User: The target is a cold-shock DNA-binding domain protein from Rhodospirillales: MAFGTVKWFNATKGYGFIQPEDGSKDVFLHVSDVQRSGLREPREGERLQYDLQQGQQGKVSATNLRQA

The starting antibody Fv is: VH: QVQLVESGGGVVRPGRSLRLSCAASGFTFSSYPMNWVRQAPGKGLEWVAYINKDGSEKYYRDSVKGRFTISRDDSKNTLYLQMNSLRTEDTAVYYCARLNVPELDDDGDWVFESVWGLGTTVTVSS VL: DIVMTQSPLSLSVTPGEPASISCRSSQSLVPSSSFSALDWYLQKPGHSPQLLIYLSSFRASGVPDRFSGSGSGTEYTLKISRVEAEDVGVYYCMQDLRPPLTFGQGTKLEIK

Predicted starting complex, target first:
């Protein structure tokens, strides 16, 4: 469980990034996870709660999004 | 198997028109933005046009703006490029491409993929 | 438009030796601090381009780890730690920060 702030989200490209509150690497945000979580399109500066999904090459993505 | 197949190229004189088609298969075409990219003989890659998934946003390189129109027909899984007022500098191989598409793999890892067709050749000469 | 400038434009490499290709953009490619909107493509002879590296440093699926990308802001580098025969072709950087999308001129890699 983590908290972060949406840095940007591009609905046309279908993704964006979250800046974690703990100062760790930016977290990838895919439009499909936004839709699965029942949220409207995230806006820059919006605070979210989410679960972390680890990937290869040090990548991290957000799942199970909730408004914080 | 993801595949893009271009058609409609040919040899035409300056000022004429051509319509390129790109048949998509192996993926849900309506979910993806699409691009045309061209390559003049012996030259590098040059982006031409973009259309988003619902067709509401279109972008063009300046040199083709007003002459070329990108469009899509999701019921036919087909991307189009209408090329009017063709010039000799439009001579190129034209690729249909699904560029820079973020996907989530089975493990939830994010990856980017691109898919290119084999291209169709347009020659504009007097 | 964001101009992408590659150097060198041609490179001849002995098999097993490293190679390095530079790409400079006329404007910063960093949309939100962590990742640059810079991709690398390889076009092998007689083939369509294929994605090698995205967001300046991530390898695309199936790309060997001898390929690496680095850089930020306006300066980017693709490195091949040990060149192999199948690496022959033309390498392009491309910016995807905003339309019009733009490519570098290409760098042709040949084997000595």
């Amino acid at each position: 469980m983590a908290f972060g702030t949406v840095k940007w989200f591009n609905a046309t490209k279908g993704y964006g990034f979250i800046q974690p509150e703990d100062g760790s690497k930016d977290v990838f945000l895919h439009v499909s996870d936004v839709q699965r979580s029942g949220l409207r399109e995230p806006r820059e500066g919006e605070r979210l709660q989410y679960d972390l999904q680890q990937g290869q090459q040090g990548k991290v993505s957000a799942t199970n999004l909730r408004q914080a | 198997q993801v595949q893009l197949v271009e058609s409609g190229g040919g040899v035409v004189r300056p000022g004429r028109s051509l319509r390129l088609s790109c048949a998509a298969s192996g993926f849900t075409f309506s979910s993806y933005p699409m691009n045309w990219v061209r390559q003049a003989p012996g030259k590098g890659l040059e982006w031409v046009a973009y259309i988003n998934k619902d067709g509401s946003e279109k972008y063009y390189r300046d040199s083709v703006k007003g002459r070329f129109t990108i469009s899509r027909d999701d019921s036919k899984n087909t991307l189009y490029l209408q090329m009017n007022s063709l010039r000799t500098e439009d001579t190129a191989v034209y690729y249909c491409a699904r560029l820079n598409v973020p996907e989530l793999d089975d493990d939830g890892d994010w990856v980017f993929e691109s898919v290119w067709g084999l291209g169709t050749t347009v020659t504009v000469s007097s | 438009d964001i101009v992408m400038t590659q150097s060198p434009l041609s490179l001849s490499v002995t098999p097993g030796e490293p190679a390095s290709i530079s790409c400079r953009s006329s404007q910063s490619l960093v949309p939100s601090s962590s990742f640059s909107a810079l991709d690398w493509y390889l076009q092998k002879p007689g083939h369509s381009p294929q994605l090698l590296i995205y967001l300046s440093s991530f390898r695309a699926s199936g790309v060997p780890d001898r390929f690496s990308g680095s850089g930020s802001g306006t300066e980017y580098t693709l490195k091949i730690s040990r060149v192999e025969a199948e690496d022959v072709g033309v390498y392009y950087c491309m910016q995807d920060l905003r339309p019009p999308l733009t490519f570098g001129q290409g760098t042709k890699l040949e084997i000595k």

What does the site look like?

Expert: It is mostly strands, with aromatic W8, Y15, F17, F28 and H30 alongside charged K7, K13, D26 and K59. The third heavy-chain binding loop, CDR-H3, and the light-chain loops make the starting contacts. Target residues have no prefix; antibody residues carry H: or L: and are numbered sequentially along each chain. The structures are modeled, so every effect on binding is a prediction, not a measurement.

User: H:P33 and L:A37 have no consistent target contact. What do H:P33E and L:A37L do?

Expert: The variant scores about level with the start, which is retained. H:E33 forms a salt bridge with K13 and L:L37 grazes Y15, but L:D96 loses its backbone hydrogen bond to K13. The gains and loss may cancel.

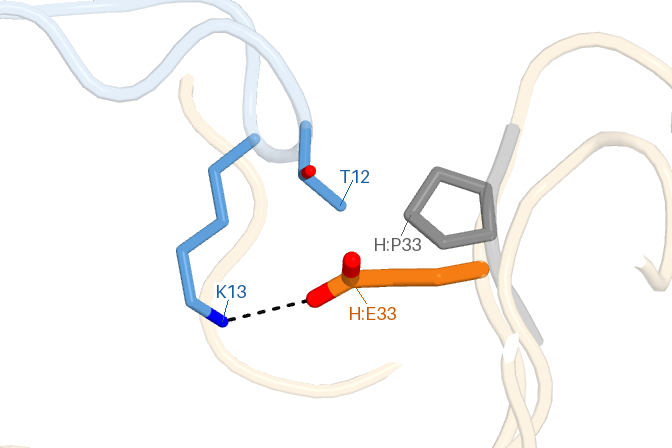
H:P33E is shown near T12 and K13, with the old side chain gray, the new one orange and target residues blue. Here and below, any dashes link polar atoms that lie close in one sampled model; the description keeps to bonds found in a majority of the models.

User: What about H:L104Q, L:P31W and L:R59G? H:L104 rests against H30, L:P31 against W8, and L:R59 makes a backbone hydrogen bond to Q57.

Expert: This scores below the start. No reliable binding arrangement emerges, so contacts cannot explain the result, though tryptophan might crowd W8.

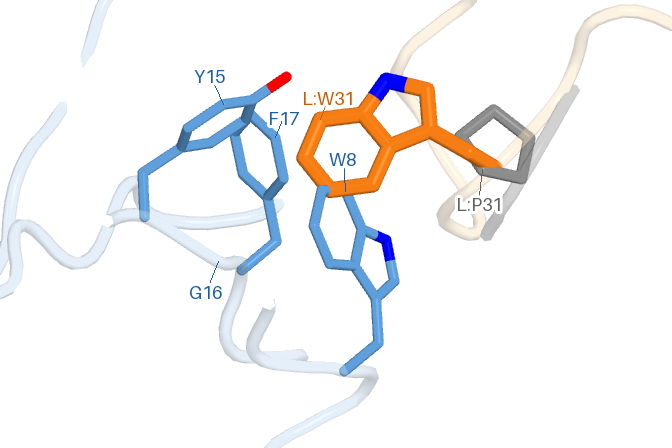
L:P31W is overlaid on the earlier design's pose beside W8, Y15 and F17.

User: H:P102 contacts Y15, F28 and H30, and H:F112 contacts Y15. How do H:P102H and H:F112Y fare?

Expert: The pair is inferior to the start by the score, and its placement is uncertain. Proline's rigid ring may help shape CDR-H3 against the aromatics, but either mutation could be responsible.

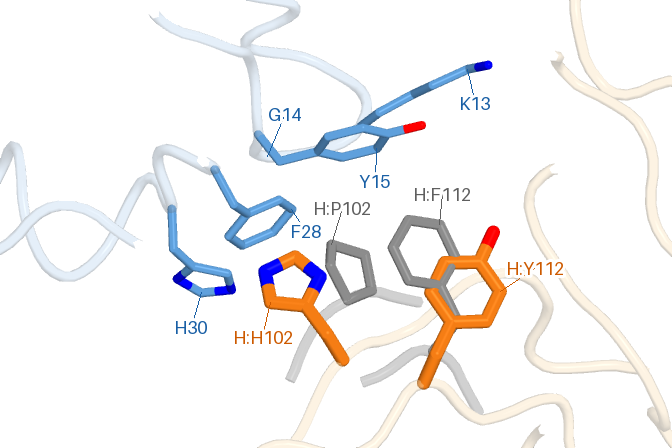
H:P102H and H:F112Y are overlaid on the earlier design's pose near Y15, F28 and H30.

User: Suppose H:P33E and L:A37L return with L:P31A, replacing the proline against W8?

Expert: That scores above the start, and all three mutations are carried forward. In CDR-L1, L:A31 lies against W8 and F17, while L:L37 reaches W8, Y15 and F17. H:E33 contacts T12 and forms a salt bridge with K13. L:S32 gains F17 and D26, and H:F112 gains F28, although the H:D109 salt bridge to K59 disappears.

Only L:P31A separates this from the first variant, so it makes the difference in this background. Replacing proline with alanine probably lets the loop settle onto the aromatic face.

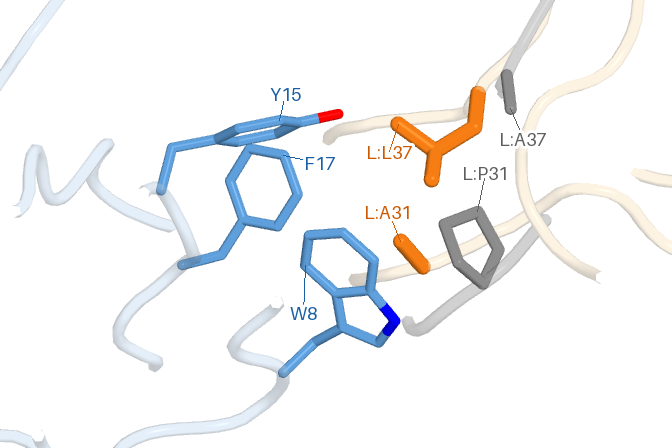
L:P31A and L:A37L appear with W8, Y15 and F17.

User: From there, what about H:D107N and L:V30Q? H:D107 has a backbone hydrogen bond to Q53, while L:V30 has no lasting contact.

Expert: The variant is superior by the score and becomes the best design so far, keeping both mutations. H:N107 only brushes Q56, and L:Q30 finds no regular partner. Elsewhere, H:D109 regains its K59 salt bridge and H:W110 takes over H30 from H:L104, while H:E33 loses some packing. Removing a charge may rearrange CDR-H3, but neither mutation can be credited alone.

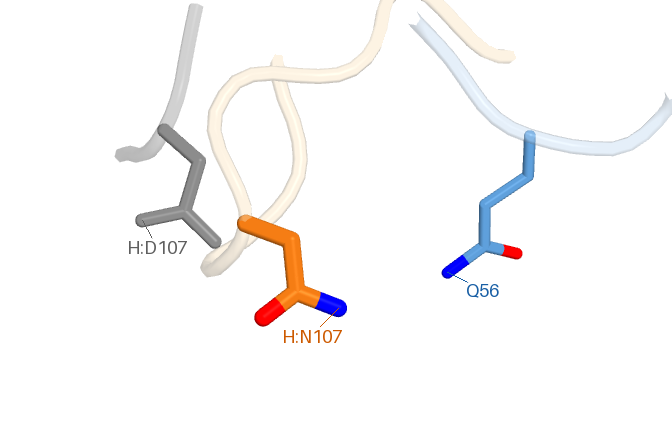
H:D107N is shown beside Q56.

User: H:E33 pairs with K13, and L:L37 touches W8, Y15 and F17. What happens on reverting them with H:E33P and L:L37A?

Expert: The reversion scores far below the best design so far. Proline only skims T12, and alanine loses the aromatic contacts. The salt bridge, the hydrophobic packing or both apparently matter now, although the same pair made little difference at the start.

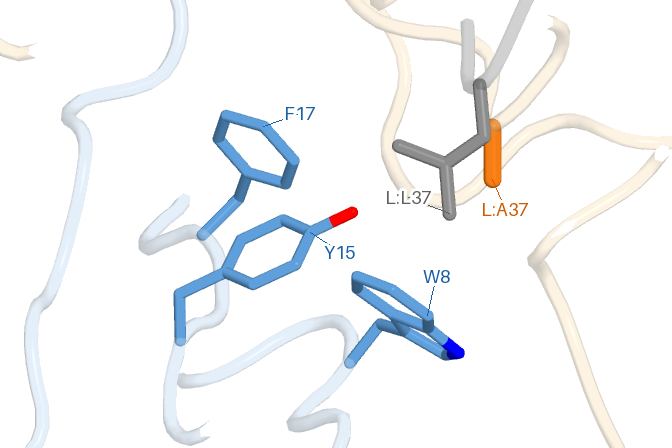
L:L37A appears with W8, Y15 and F17.

User: How about H:G108A, L:A31Y and L:L55W? H:G108 grazes Q53, L:A31 contacts W8 and F17, and L:L55 contacts F17.

Expert: By the score, this is far inferior. L:Y31 adds a hydrogen bond to W8, L:W55 spreads across Y15, F17 and F28, and H:A108 brushes Q53 and S61. However, H:F112 loses F28 and L:S32 loses F17. The larger rings may win their contacts by displacing neighbors.

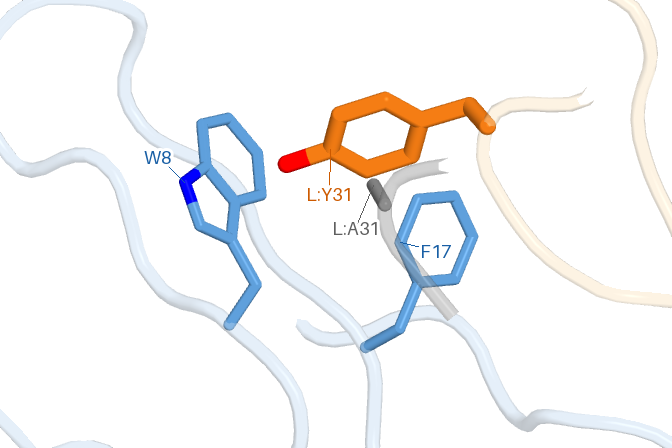
L:A31Y is shown with W8 and F17.

User: H:W110 lies against F28 and H30, with a backbone hydrogen bond to K59. What if H:W110P joins L:A31G and L:L37Y, at the positions covering W8 and F17?

Expert: The variant falls far below the best design so far, with no dependable pose to interpret. Plausibly, proline removes a broad ring and a backbone hydrogen donor, glycine loosens CDR-L1, or tyrosine overfills leucine's space.

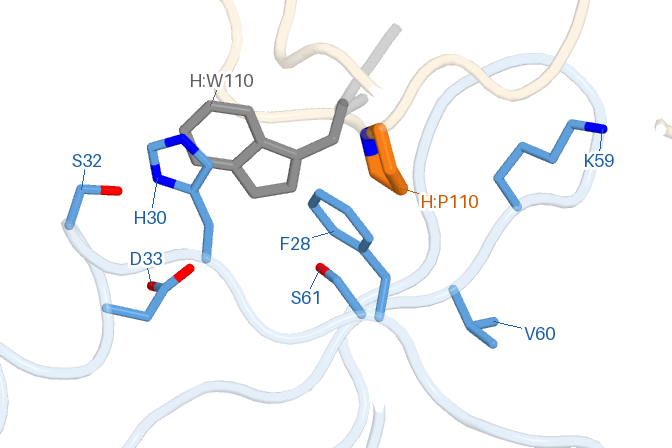
H:W110P appears near F28, H30 and K59.

User: What do L:S32A, L:F35N and L:S57G do? L:S32 touches K7 and F17 and hydrogen-bonds to D26, L:F35 contacts F17 and D26, and L:S57 skims Q57.

Expert: Together they score below the best design so far. L:A32 keeps the packing but lacks the hydrogen bond, L:N35 touches F17 and bonds to D26, and L:G57 still skims Q57. The new bond may not repay the loss of a hydroxyl and an aromatic ring.

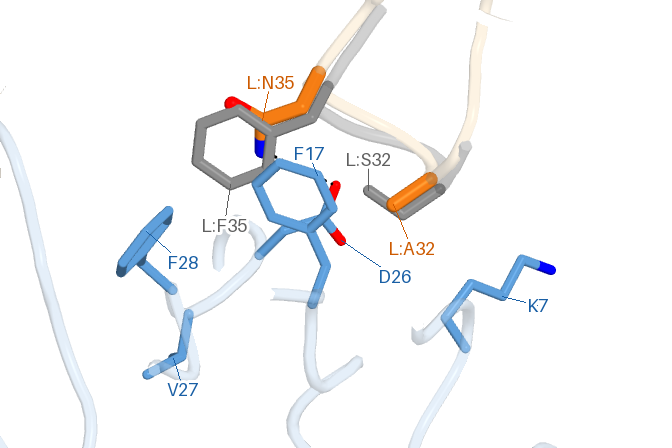
L:S32A and L:F35N are shown with K7, F17 and D26.

User: And H:F112Y, L:F35W and L:R59T? H:F112 meets Y15 and F28, L:F35 meets F17 and D26, and L:R59 bonds to Q57.

Expert: That combination is far inferior by the score. H:Y112 keeps only a glancing contact with Y15, and H:P102 and H:W110 both lose H30. L:W35 contacts F17 and K25 and bonds to the D26 backbone, while L:T59 preserves the Q57 bond. Both variants containing H:F112Y fare poorly, suggesting the hydroxyl fits badly, but neither isolates it.

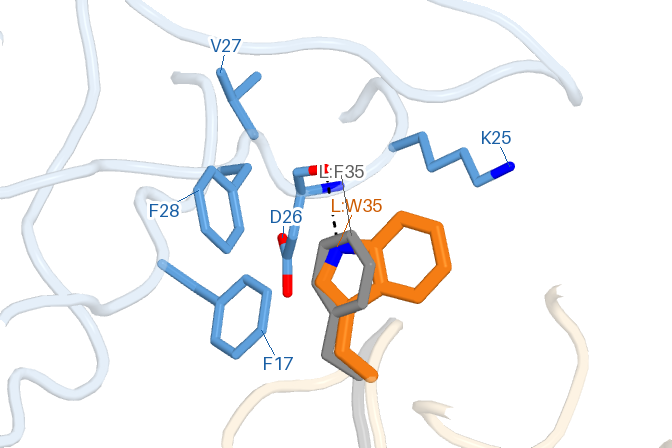
L:F35W appears beside F17, K25 and D26.

User: H:D109 touches G55, bonds to the Q56 backbone and pairs with K59. How does H:D109P fare with L:F35Y and L:R59N, at the F17 and Q57 contacts?

Expert: It scores below the best design so far. H:P109 merely brushes those partners, and L:N59 loses Q57, though L:Y35 keeps its packing and adds K25. Lost polar contacts along the G55 to K59 stretch are a likely cause.

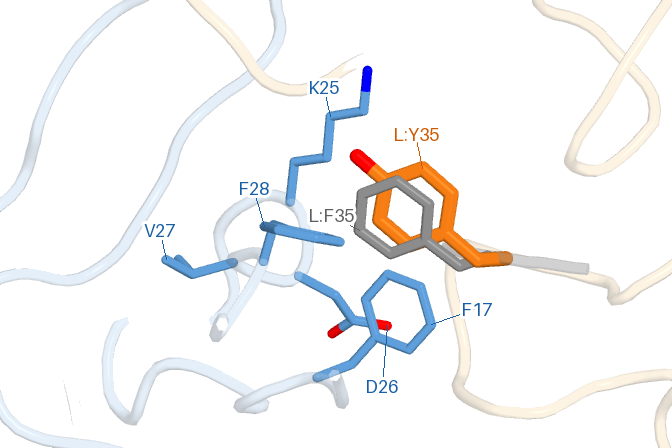
L:F35Y is shown near F17, K25 and D26.

User: H:N100 lightly touches Y15. What about H:N100F with L:F35E, replacing the ring against F17 and D26?

Expert: The score puts this far below the best design so far. Its placement is unresolved, so any reason is tentative: glutamate could repel D26, and the added phenylalanine could crowd CDR-H3.

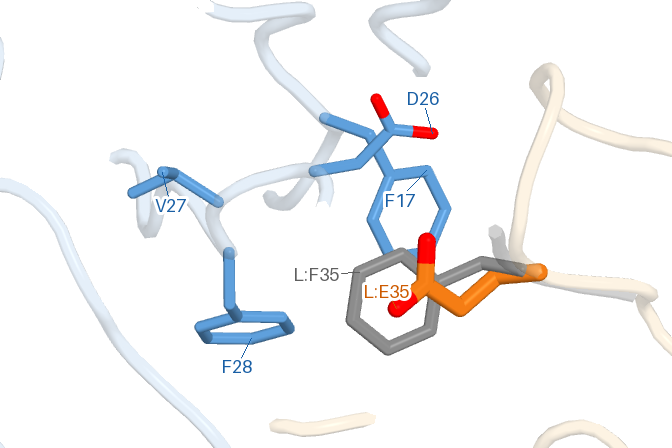
L:F35E is overlaid on the earlier design's pose near F17 and D26.

User: In CDR-H2, H:Y50 and H:E57 both graze T12. What follows from H:Y50H and H:E57Y, plus L:R59E at the Q57 contact?

Expert: This variant is inferior by the score. H:H50 still grazes T12, while H:Y57 and L:E59 make no sustained contact. K59 also loses its salt bridge with H:D109 and its packing with L:Y54. The charge reversal at L:59 may disturb this edge of the site, though the heavy-chain mutations could contribute.

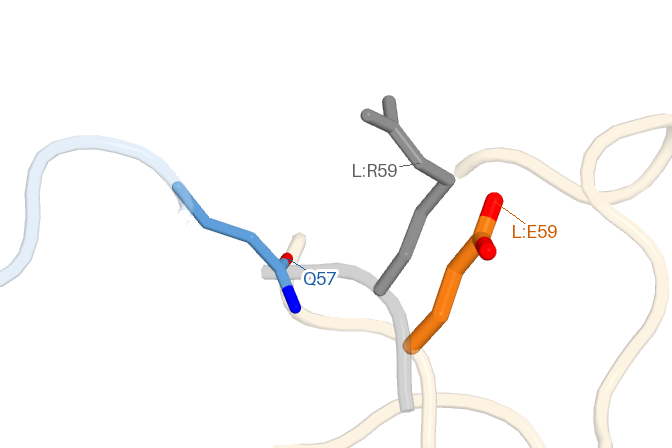
L:R59E appears with Q57.

User: What about H:F112M, L:Y54L and L:F58I? H:F112 covers Y15 and F28, framework residue L:Y54 touches K59, and L:F58 touches Q57 and K59.

Expert: They score far below the best design so far. H:M112 and L:L54 lose steady contact, and L:I58 retains only K59. Flat rings probably cover the target's aromatics and lysine's long carbon chain better than these replacements do.

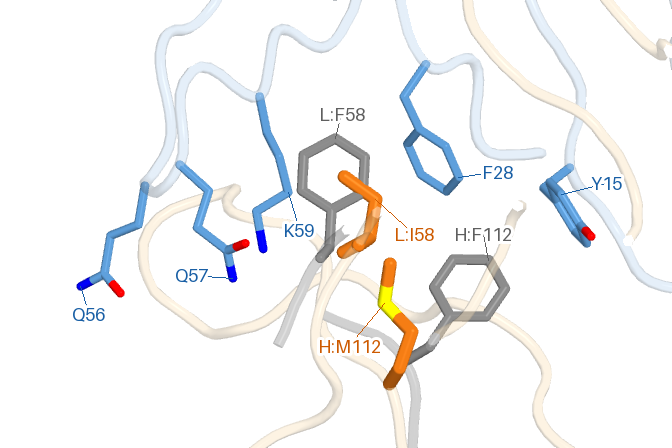
L:F58I and H:F112M are shown with Y15, F28, Q57 and K59.

User: How do H:D109N and L:L37I compare? The aspartate pairs with K59, and the leucine contacts W8, Y15 and F17.

Expert: The variant scores about the same as the best design so far and is not adopted. H:N109 loses the salt bridge but keeps G55 and the Q56 backbone bond, while L:I37 retains W8 and Y15. H:W110 gains packing with K59 and a bond to the V60 backbone. Similar shapes seem tolerated, perhaps helped by those compensating contacts.

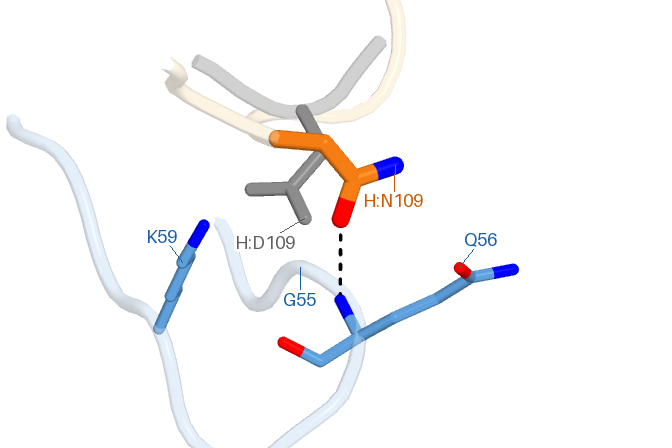
H:D109N appears beside G55, Q56 and K59.

User: H:G108 skims Q53, and L:S32 hydrogen-bonds to D26 while touching K7 and F17. What do H:G108K and L:S32D do?

Expert: The result is far inferior by the score. H:K108 only brushes Q53 and S61. L:D32 still touches K7 but puts a negative charge near D26, and L:S34 loses a backbone hydrogen bond to D26. Repulsion is a plausible cause, although losing glycine's flexibility may also matter.

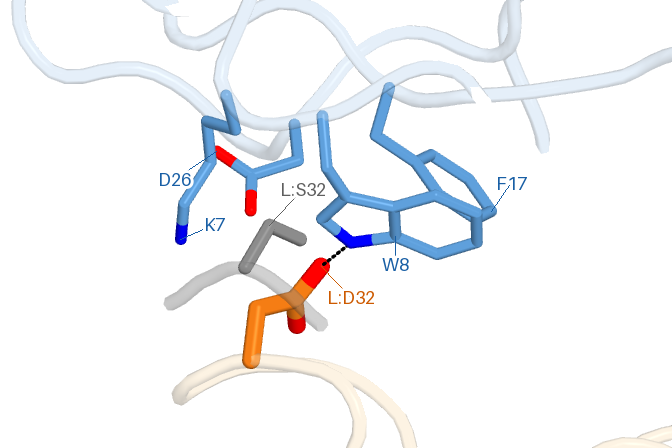
L:S32D is shown with K7, W8, F17 and D26.

User: Which design is best overall?

Expert: The one carrying H:P33E, H:D107N, L:V30Q, L:P31A and L:A37L. It scores far above the start, and its interface is predicted with moderate confidence.

Its sequence is: VH: QVQLVESGGGVVRPGRSLRLSCAASGFTFSSYEMNWVRQAPGKGLEWVAYINKDGSEKYYRDSVKGRFTISRDDSKNTLYLQMNSLRTEDTAVYYCARLNVPELDDNGDWVFESVWGLGTTVTVSS VL: DIVMTQSPLSLSVTPGEPASISCRSSQSLQASSSFSLLDWYLQKPGHSPQLLIYLSSFRASGVPDRFSGSGSGTEYTLKISRVEAEDVGVYYCMQDLRPPLTFGQGTKLEIK

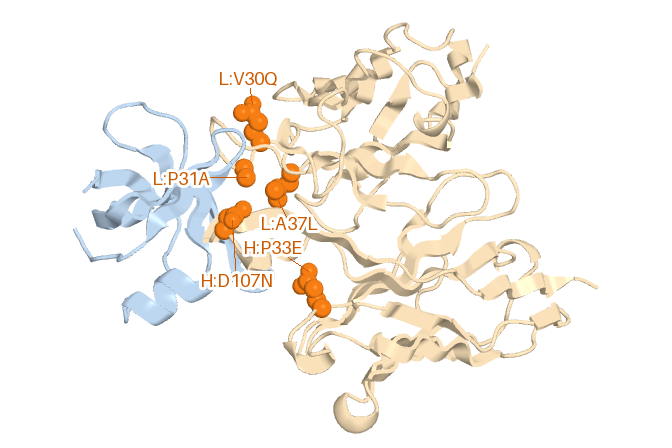
The whole final complex shows the target in pale blue, the binder in pale orange and side chains that differ from the start as orange spheres.

User: What does this target want from a binder?

Expert: The predictions favor close hydrophobic cover of its aromatic face: small alanine at L:31 and branched aliphatic side chains at L:37 and L:55 around W8 and F17, phenylalanine at L:35, and H:P102, H:W110 and H:F112 across Y15, F28 and H30.

Around that face, they favor glutamate at H:33 and aspartate at L:96 for K13, serines at L:32 to L:34 for hydrogen bonds to D26, and rings at L:54 and L:58 against K59. Aspartate or asparagine at H:109 can bond to the Q56 backbone.

Since the mutations come in groups, the cautions are inferences. The predictions disfavor acids near D26, bulky residues at L:31, proline at H:109 or H:110, and replacement of the rings that already fit.